Side-chain replacements in a nanobody against a Fulvivirga DUF7009 protein

The target is a DUF7009 family protein from Fulvivirga: MKIRIKGNTLRFRLSQSEVEELKNEGRTSDSIDFGPRKLIYTLQVTDQPEVTASYDADFIMVNIPSEISEKWVNTNQVGFDAEQPLNEGDKLYILVEKDFQCLNPRRGEDESDLFDNPQNDTC

The starting binder is a nanobody, numbered sequentially along its chain: EVQLLESGGGLVQPGGSLRLSCAASGRISRIYDMAWFRQAPGKERELVSEIDFLGSPNYADSVKGRFTISRDNSKNTLYLQMNSLKPEDTAVYYCNAKISVGVFVDAYWGQGTLVTVSS

The two are predicted to dock like this:
């Protein structure tokens, strides 16, 4: 699972097996190990009406409404997004996408578990 | 429905310049990554340049230093400034964008604009 944090945007890219895990188990996770602590980031299907994200302790959690997840994991749609309101009109932007094979692959990157490129992938 | 429309293609001599535009229209919540692709006759479609929604560009090696990608988010428009054009740049150039409509994000393609570099 790829995570990007830029411009108050939280962007995830899921491999084929990670999308399948989300479909079958209702969640998928990955982590970064810093030794004493891990940062864990999890996408999970919930009954909540909106896509939201939180950061608490060592966990970044993304909650996905079951209706959105069911459509996304069962179709060819690239992704889904949300704007999460913060204080004083600020927003957290959330983007979740399928991770597609690049037309010009980066050297040393394993793309064997990525989605077939329908000529719409930007790296 | 979302549409991407390219313009600015044409016939130009080697060493010349062209500027391509791609305007996005329709019901758009947000535009993420945008890109230019090209396809010469008998060849596969290839990535020319891409730009993320924060304006960070990337270029294929064959066009680095000659082409400049940019975007105007207020106009939902993508640009490609093409300088020092060569006969091998002859192709149909396609606009590509990841666009949010409602809560879902999908990829969209323009119909293409022909660039011919010839004496």

All structures and binding outcomes here are computed predictions, and none has been checked by experiment.

What happens to binding in the Phe104→Val + Asp106→Asn variant? It likely goes up, and this design becomes the template, the best so far, on which the next replacements are made and judged. In the binder's CDR3 loop, Phe104 lies against target Ile68, Lys71, Trp72, Gln77 and Phe80, whereas valine keeps only Gln77. Asn106 retains the hydrogen bond to the backbone of target Val78 but leaves Gln77, and binder Phe37 meets target Thr122. These mostly lost contacts do not explain the gain.

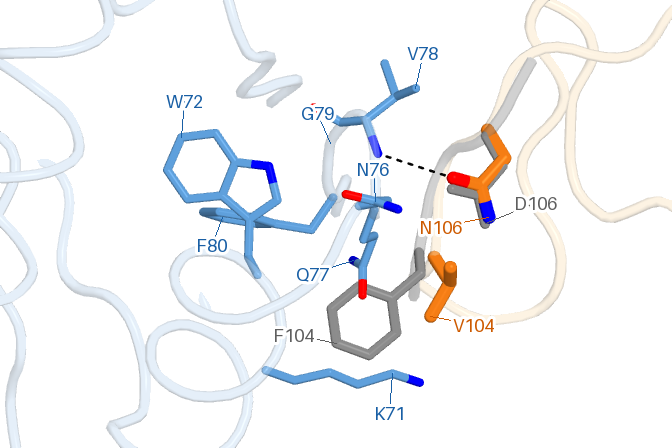
Phe104→Val + Asp106→Asn, with old side chains in gray, new ones in orange and target residues, including Trp72, Gln77 and Val78, in blue. These views use one predicted model apiece and draw its polar contacts as dashes; the discussion ignores those that don't recur across predictions.

Does Tyr32→Arg + Ser100→Thr weaken or strengthen the binder's grip? It is predicted to weaken it greatly, so the template stays. In CDR1, Arg32 trades tyrosine's hydrogen bond to target Asp81 for a salt bridge and loses contact with target Leu95, while Thr100 keeps serine's hydrogen bond to Asp81. Binder Asp33 also loses its salt bridge to target Arg13. The new charge pair may be poor compensation for an aromatic ring resting on a hydrophobic side chain.

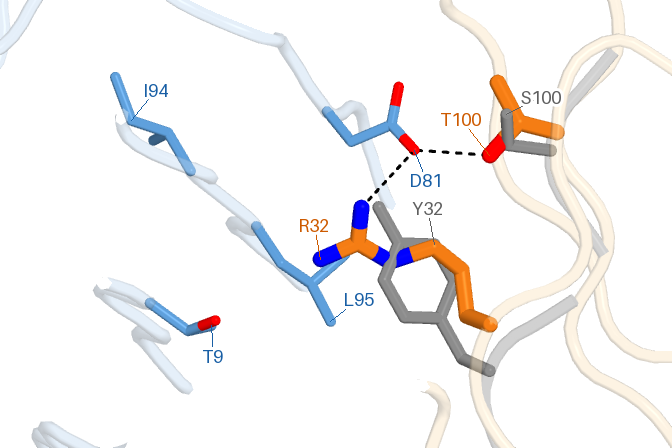
Tyr32→Arg + Ser100→Thr beside target Asp81, Ile94 and Leu95.

What does Asp33→Asn + Glu50→Ala do to affinity? It lowers the predicted affinity, and neither replacement is kept. Asp33 forms salt bridges with target Arg11 and Arg13, which the similarly sized but neutral asparagine cannot make. Glu50 only grazes target Thr122 and Cys123, and alanine has no lasting contact, so the missing charge at binder position 33 seems the likelier cause.

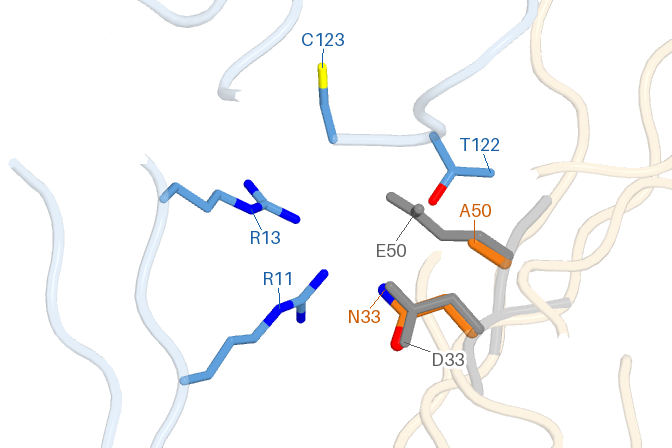
Asp33→Asn + Glu50→Ala with target Arg11, Arg13, Thr122 and Cys123.

Is complex formation favored or disfavored by Ser56→Pro? Neither; it is predicted to be essentially unaffected, and the template keeps serine. This CDR2 residue merely brushes target Lys6, and proline makes no stable contact. Binder Asp52 loses its salt bridge to Lys6 while binder Leu54 gains a backbone hydrogen bond to it, changes that may roughly cancel.

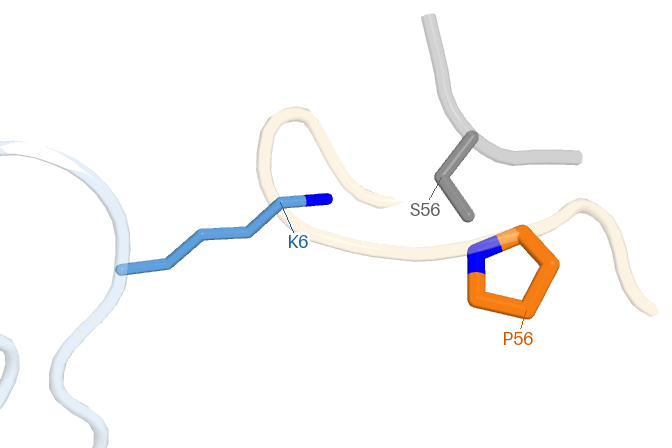
Ser56→Pro near target Lys6.

How does Asp33→Val + Val103→Tyr alter the interaction with the target? The modelled interaction is greatly diminished, and the design is set aside. Val33 gives up the salt bridges to target Arg11 and Arg13. Tyr103 preserves the backbone hydrogen bond with target Asp81 and adds contact with target Ile68. A nonpolar side chain facing the arginines is a plausible cost, though the bulky tyrosine may contribute.

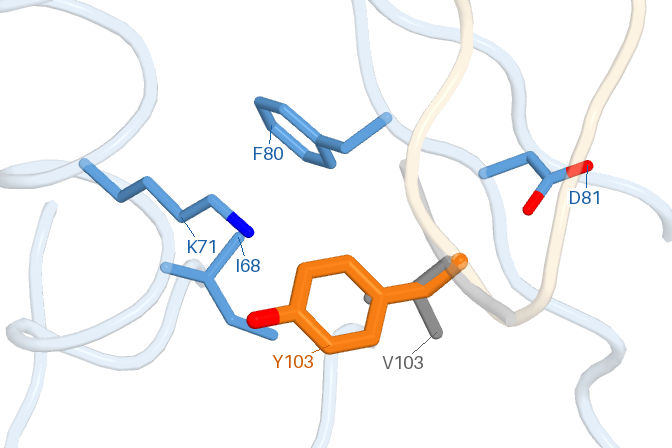
Val103→Tyr with target Ile68, Lys71, Phe80 and Asp81.

Would Tyr32→Phe + Val103→Thr count as an affinity-maturing change? No, predicted affinity stays flat, and the template stands. Phe32 loses the hydrogen bond to target Asp81 but still rests on that residue and on target Leu95, while Thr103 keeps the backbone bond to Asp81. This suggests that tyrosine's ring matters more here than its hydroxyl.

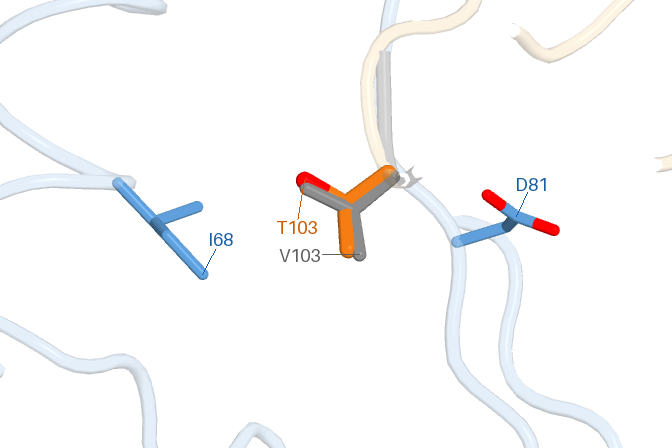
Val103→Thr beside target Ile68 and Asp81.

What happens to binding with Lys98→Leu + Ala107→Ile? It likely goes up, and both replacements enter the template. In CDR3, Lys98 pairs with target Glu97 but sits close to the positive charges of target Arg11 and Arg13; leucine touches this region only lightly. Ile107 settles against target Val78 and Asp121, where alanine makes little contact, and binder Arg30 gains a salt bridge to target Asp81. Relief of repulsion and fuller packing could each help.

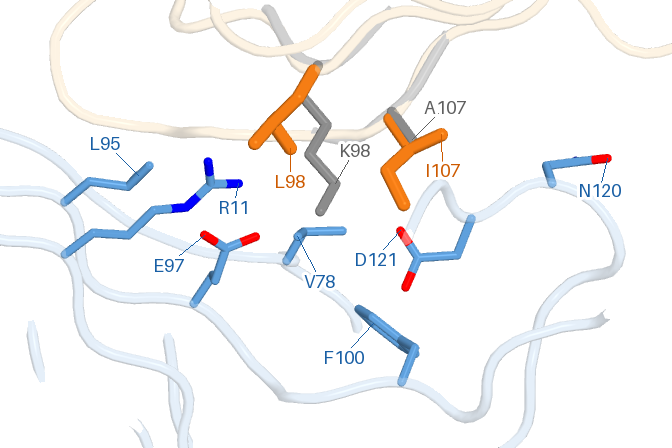
Lys98→Leu + Ala107→Ile among target Arg11, Val78, Leu95, Glu97 and Asp121.

Is the grip on the target weakened or strengthened by Tyr32→Arg + Asp33→Arg? It is much weaker in the prediction, so the template is unchanged. Arg32 again bridges to target Asp81 at the expense of contact with target Leu95. Arg33 puts a positive charge beside target Arg11, where aspartate forms a salt bridge, and binder Asp52 loses its bridge to target Arg4. Turning attraction into repulsion probably compounds the loss of the ring.

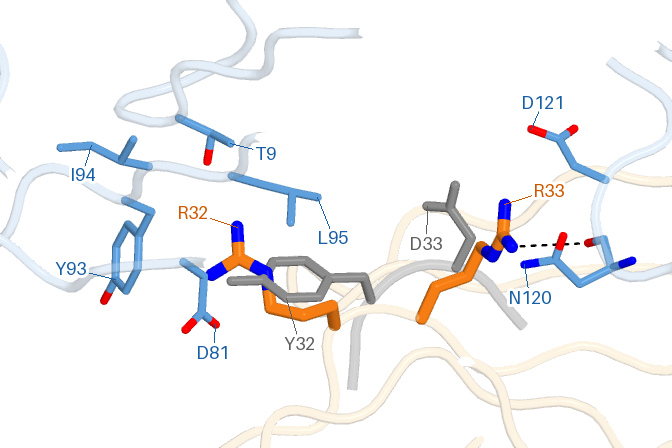
Tyr32→Arg + Asp33→Arg with target Asp81, Tyr93, Leu95 and Asp121.

What does Leu54→Asp do to affinity for the target? It leaves the computed affinity about the same, and leucine stays. In CDR2, Leu54 lies against target Lys6 and Gly7. Aspartate keeps the Lys6 contact and adds a salt bridge there, but leaves Gly7, and binder Arg30 loses its bridge to target Asp81. A new charge pair need not bring a net gain, perhaps because charged groups must shed water to meet.

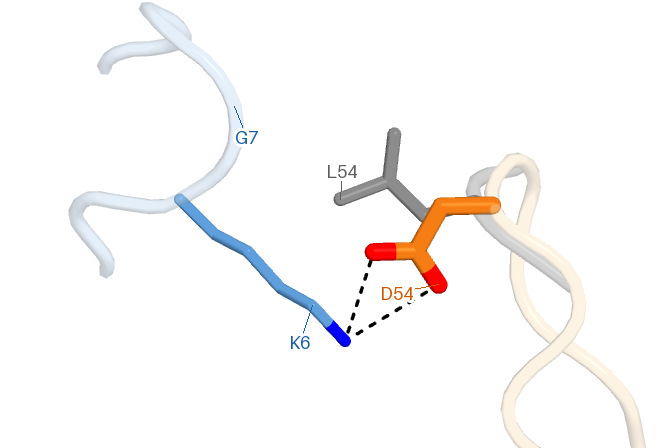
Leu54→Asp next to target Lys6 and Gly7.

Does Leu98→Ser + Val104→Ile favor or disfavor complex formation? It is predicted to disfavor it, and the pair is dropped. Ile104 contacts target Gln77 just as valine does. Ser98 retains only a glancing touch on target Glu97, losing leucine's light contacts with target Arg11, Val78 and Leu95. Leucine may therefore supply useful nonpolar bulk, beyond simply lacking a charge.

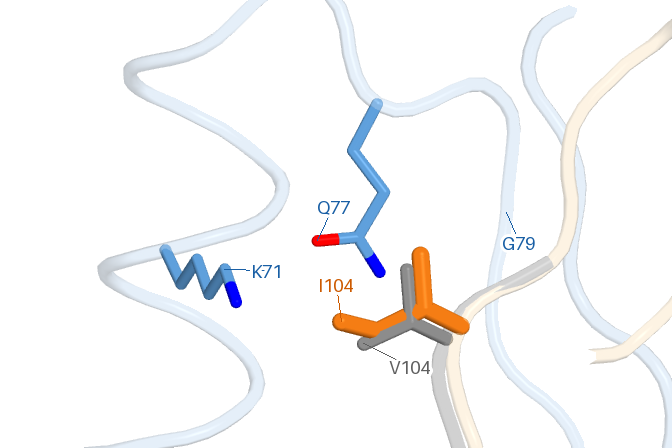
Val104→Ile with target Lys71, Gln77 and Gly79.

How is the interaction altered by Leu54→Phe + Leu98→Ala? It is sharply diminished in the model, so the template holds. Phe54 keeps target Lys6 and Gly7 and reaches target Thr9, which binder Phe53 no longer contacts. Ala98, like serine, only skims target Glu97. Shrinking position 98 again accompanies a loss, although the rearranged CDR2 contacts may share the responsibility.

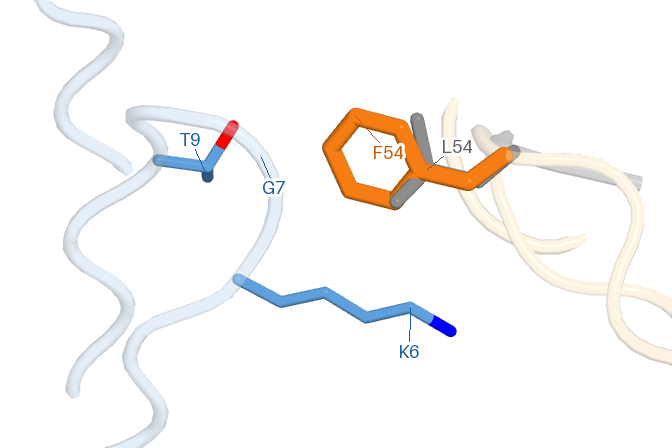
Leu54→Phe beside target Lys6, Gly7 and Thr9.

Would Asp33→Lys + Leu98→Tyr mature affinity? No, it severely erodes predicted affinity and is not carried forward. Lys33 forfeits the salt bridges to target Arg11 and Arg13 and finds no lasting partner. Tyr98 exchanges leucine's light contacts for packing and a hydrogen bond with target Asn120, while binder Asp52 loses its bridge to target Arg4. The lost charge pairs probably outweigh anything the tyrosine adds.

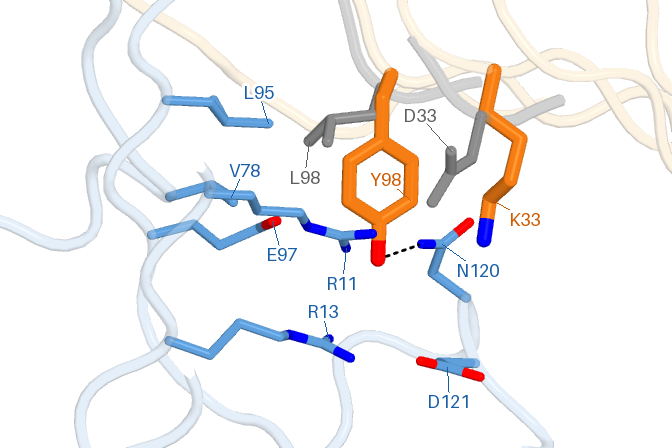
Asp33→Lys + Leu98→Tyr among target Arg11, Arg13, Glu97 and Asn120.

What happens to binding in the Asp33→Ser + Leu54→Tyr variant? It likely stays put, and the template is retained. Ser33 loses the salt bridges to target Arg11 and Arg13. Tyr54, however, extends leucine's packing to target Thr9 and forms hydrogen bonds with that side chain and the backbone of target Lys6, Asn8 and Thr9. These gains may offset the missing aspartate, though the tyrosine is not tested alone.

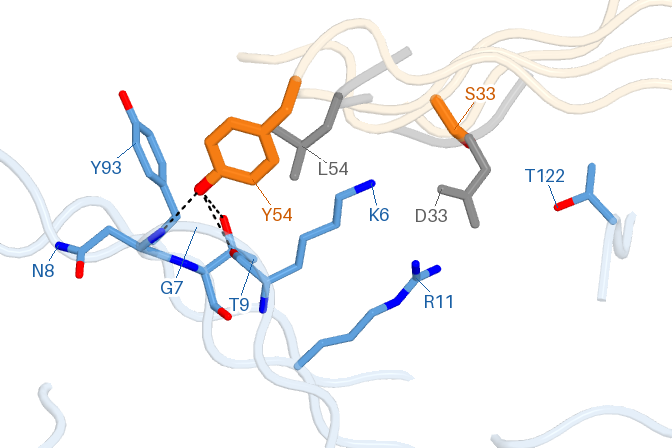
Asp33→Ser + Leu54→Tyr with target Lys6, Asn8, Thr9 and Arg11.

Does Tyr32→Trp weaken or strengthen the binder's grip? It strengthens the predicted grip, and Trp32 joins the template. Tryptophan keeps the hydrogen bond to target Asp81 and the packing on Asp81 and Leu95, and also reaches target Arg11, Tyr93 and Ile94. Binder Phe53 gains contact with Tyr93, although binder Asp33 loses its bridge to target Arg13. The gain belongs to this single replacement, probably because the larger ring covers more surface while still donating a hydrogen bond.

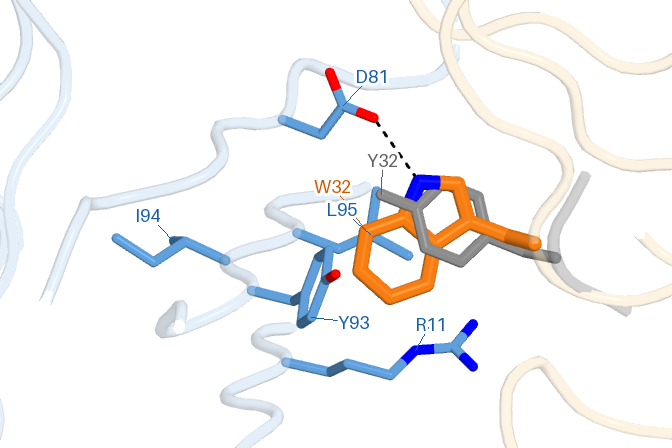
Tyr32→Trp among target Arg11, Asp81, Tyr93, Ile94 and Leu95.

What does Leu54→Asp + Val103→Gly do to affinity? The predicted affinity hardly moves, and neither replacement is adopted. Asp54 again trades contact with target Gly7 for a salt bridge to target Lys6. Gly103 loses valine's contact with target Ile68 but keeps the backbone hydrogen bond to target Asp81, suggesting that this binder position works mainly through its main chain.

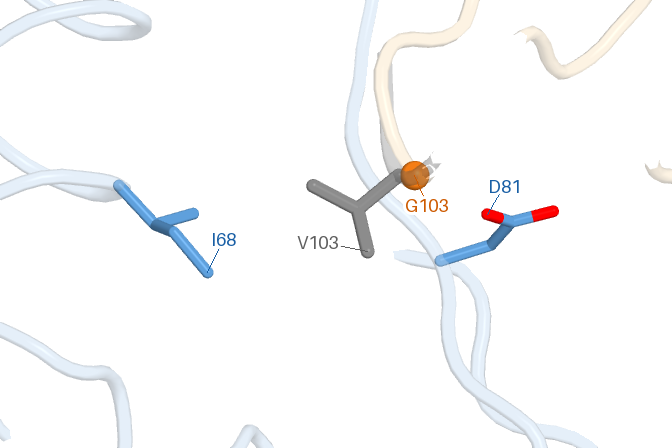
Val103→Gly near target Ile68 and Asp81.

Is complex formation favored or disfavored by Leu54→Ser + Val105→Ile? It is disfavored in the prediction, so the template remains. Ser54 leaves target Gly7 and scarcely reaches Lys6. Ile105 preserves the backbone hydrogen bonds with target Val78 and Gly79 and adds packing on Val78, but binder Trp32 loses target Ile94. Either thinner CDR2 packing or crowding from isoleucine could account for the decline.

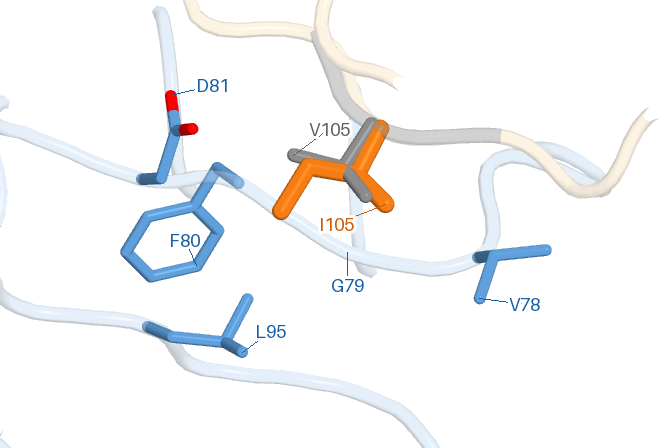
Val105→Ile with target Val78, Gly79, Phe80, Asp81 and Leu95.

How does Trp32→Phe + Asp52→Asn alter the interaction? The computed interaction is greatly diminished, and the design is discarded. Phe32 still touches target Asp81 and Leu95 but gives up the hydrogen bond and the reach to target Arg11, Tyr93 and Ile94. Neutral Asn52 cannot sustain the salt bridges to target Arg4 and Lys6, and binder Ser100 loses its hydrogen bond to Asp81. Both replacements plausibly contribute.

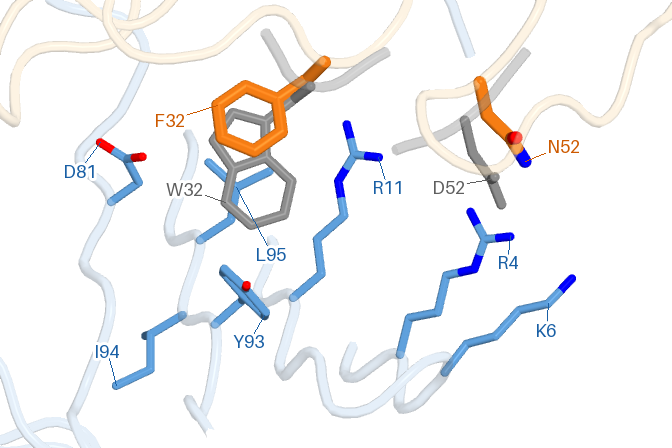
Trp32→Phe + Asp52→Asn with target Arg4, Lys6, Asp81, Tyr93 and Leu95.

Would Arg30→Tyr + Val105→Tyr be an affinity-maturing change? No, predicted affinity falls steeply, and the template is kept. In CDR1, Arg30 forms salt bridges with target Asp81 and Glu83, whereas tyrosine holds no contact. Tyr105 gains hydrogen bonds to target Glu97 and the backbone of target Val96, but loses its backbone bond with target Val78. The missing charge and the disturbed backbone pairing are both reasonable causes.

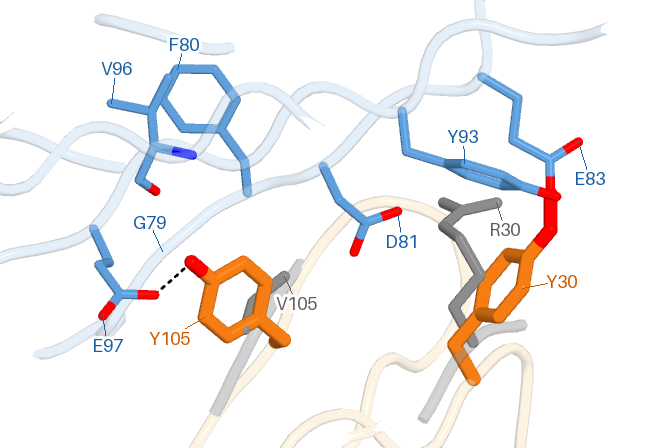
Arg30→Tyr + Val105→Tyr among target Gly79, Asp81, Glu83, Val96 and Glu97.

The best design overall carries Tyr32→Trp + Lys98→Leu + Phe104→Val + Asp106→Asn + Ala107→Ile, and is predicted to bind far better than the starting nanobody, with a confidently modelled interface. Its sequence is: EVQLLESGGGLVQPGGSLRLSCAASGRISRIWDMAWFRQAPGKERELVSEIDFLGSPNYADSVKGRFTISRDNSKNTLYLQMNSLKPEDTAVYYCNALISVGVVVNIYWGQGTLVTVSS

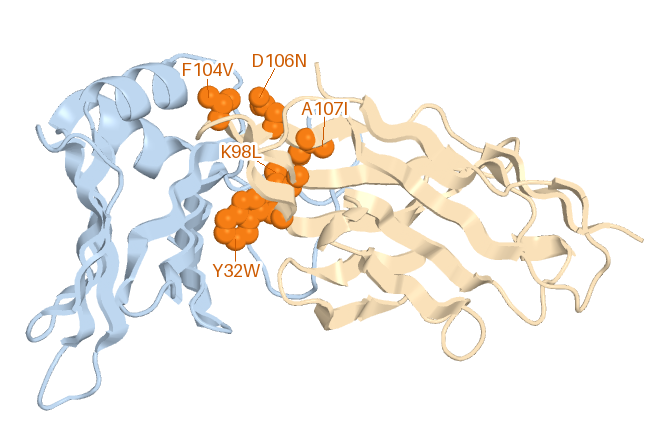
The whole final complex, with the target in pale blue, the binder in pale orange and side chains that differ from the start as orange spheres.

Against this target, the predictions favor a CDR3 that hydrogen-bonds to the target strand from Val78 to Asp81 through binder positions 103, 105 and 106. Position 103 appears to tolerate threonine or glycine, while designs that enlarge Val105 fare worse, though each carries another replacement. Val104 with Asn106 is favored as a pair, as is nonpolar Leu98 with Ile107. The clearest single preference is tryptophan at binder position 32, spanning target Arg11, Asp81 and Tyr93 to Leu95.

The predictions also favor matching charges around that core: binder Arg30 facing target Asp81 and Glu83, binder Asp33 facing target Arg11, and binder Asp52 facing target Arg4 and Lys6. Binder position 54 accepts leucine or aspartate. Judging from combined replacements, the things to avoid in the binder are arginine at 32, a positive charge at 33, a small side chain or tyrosine at 98, and the removal of a paired charge without new contacts to make up for it.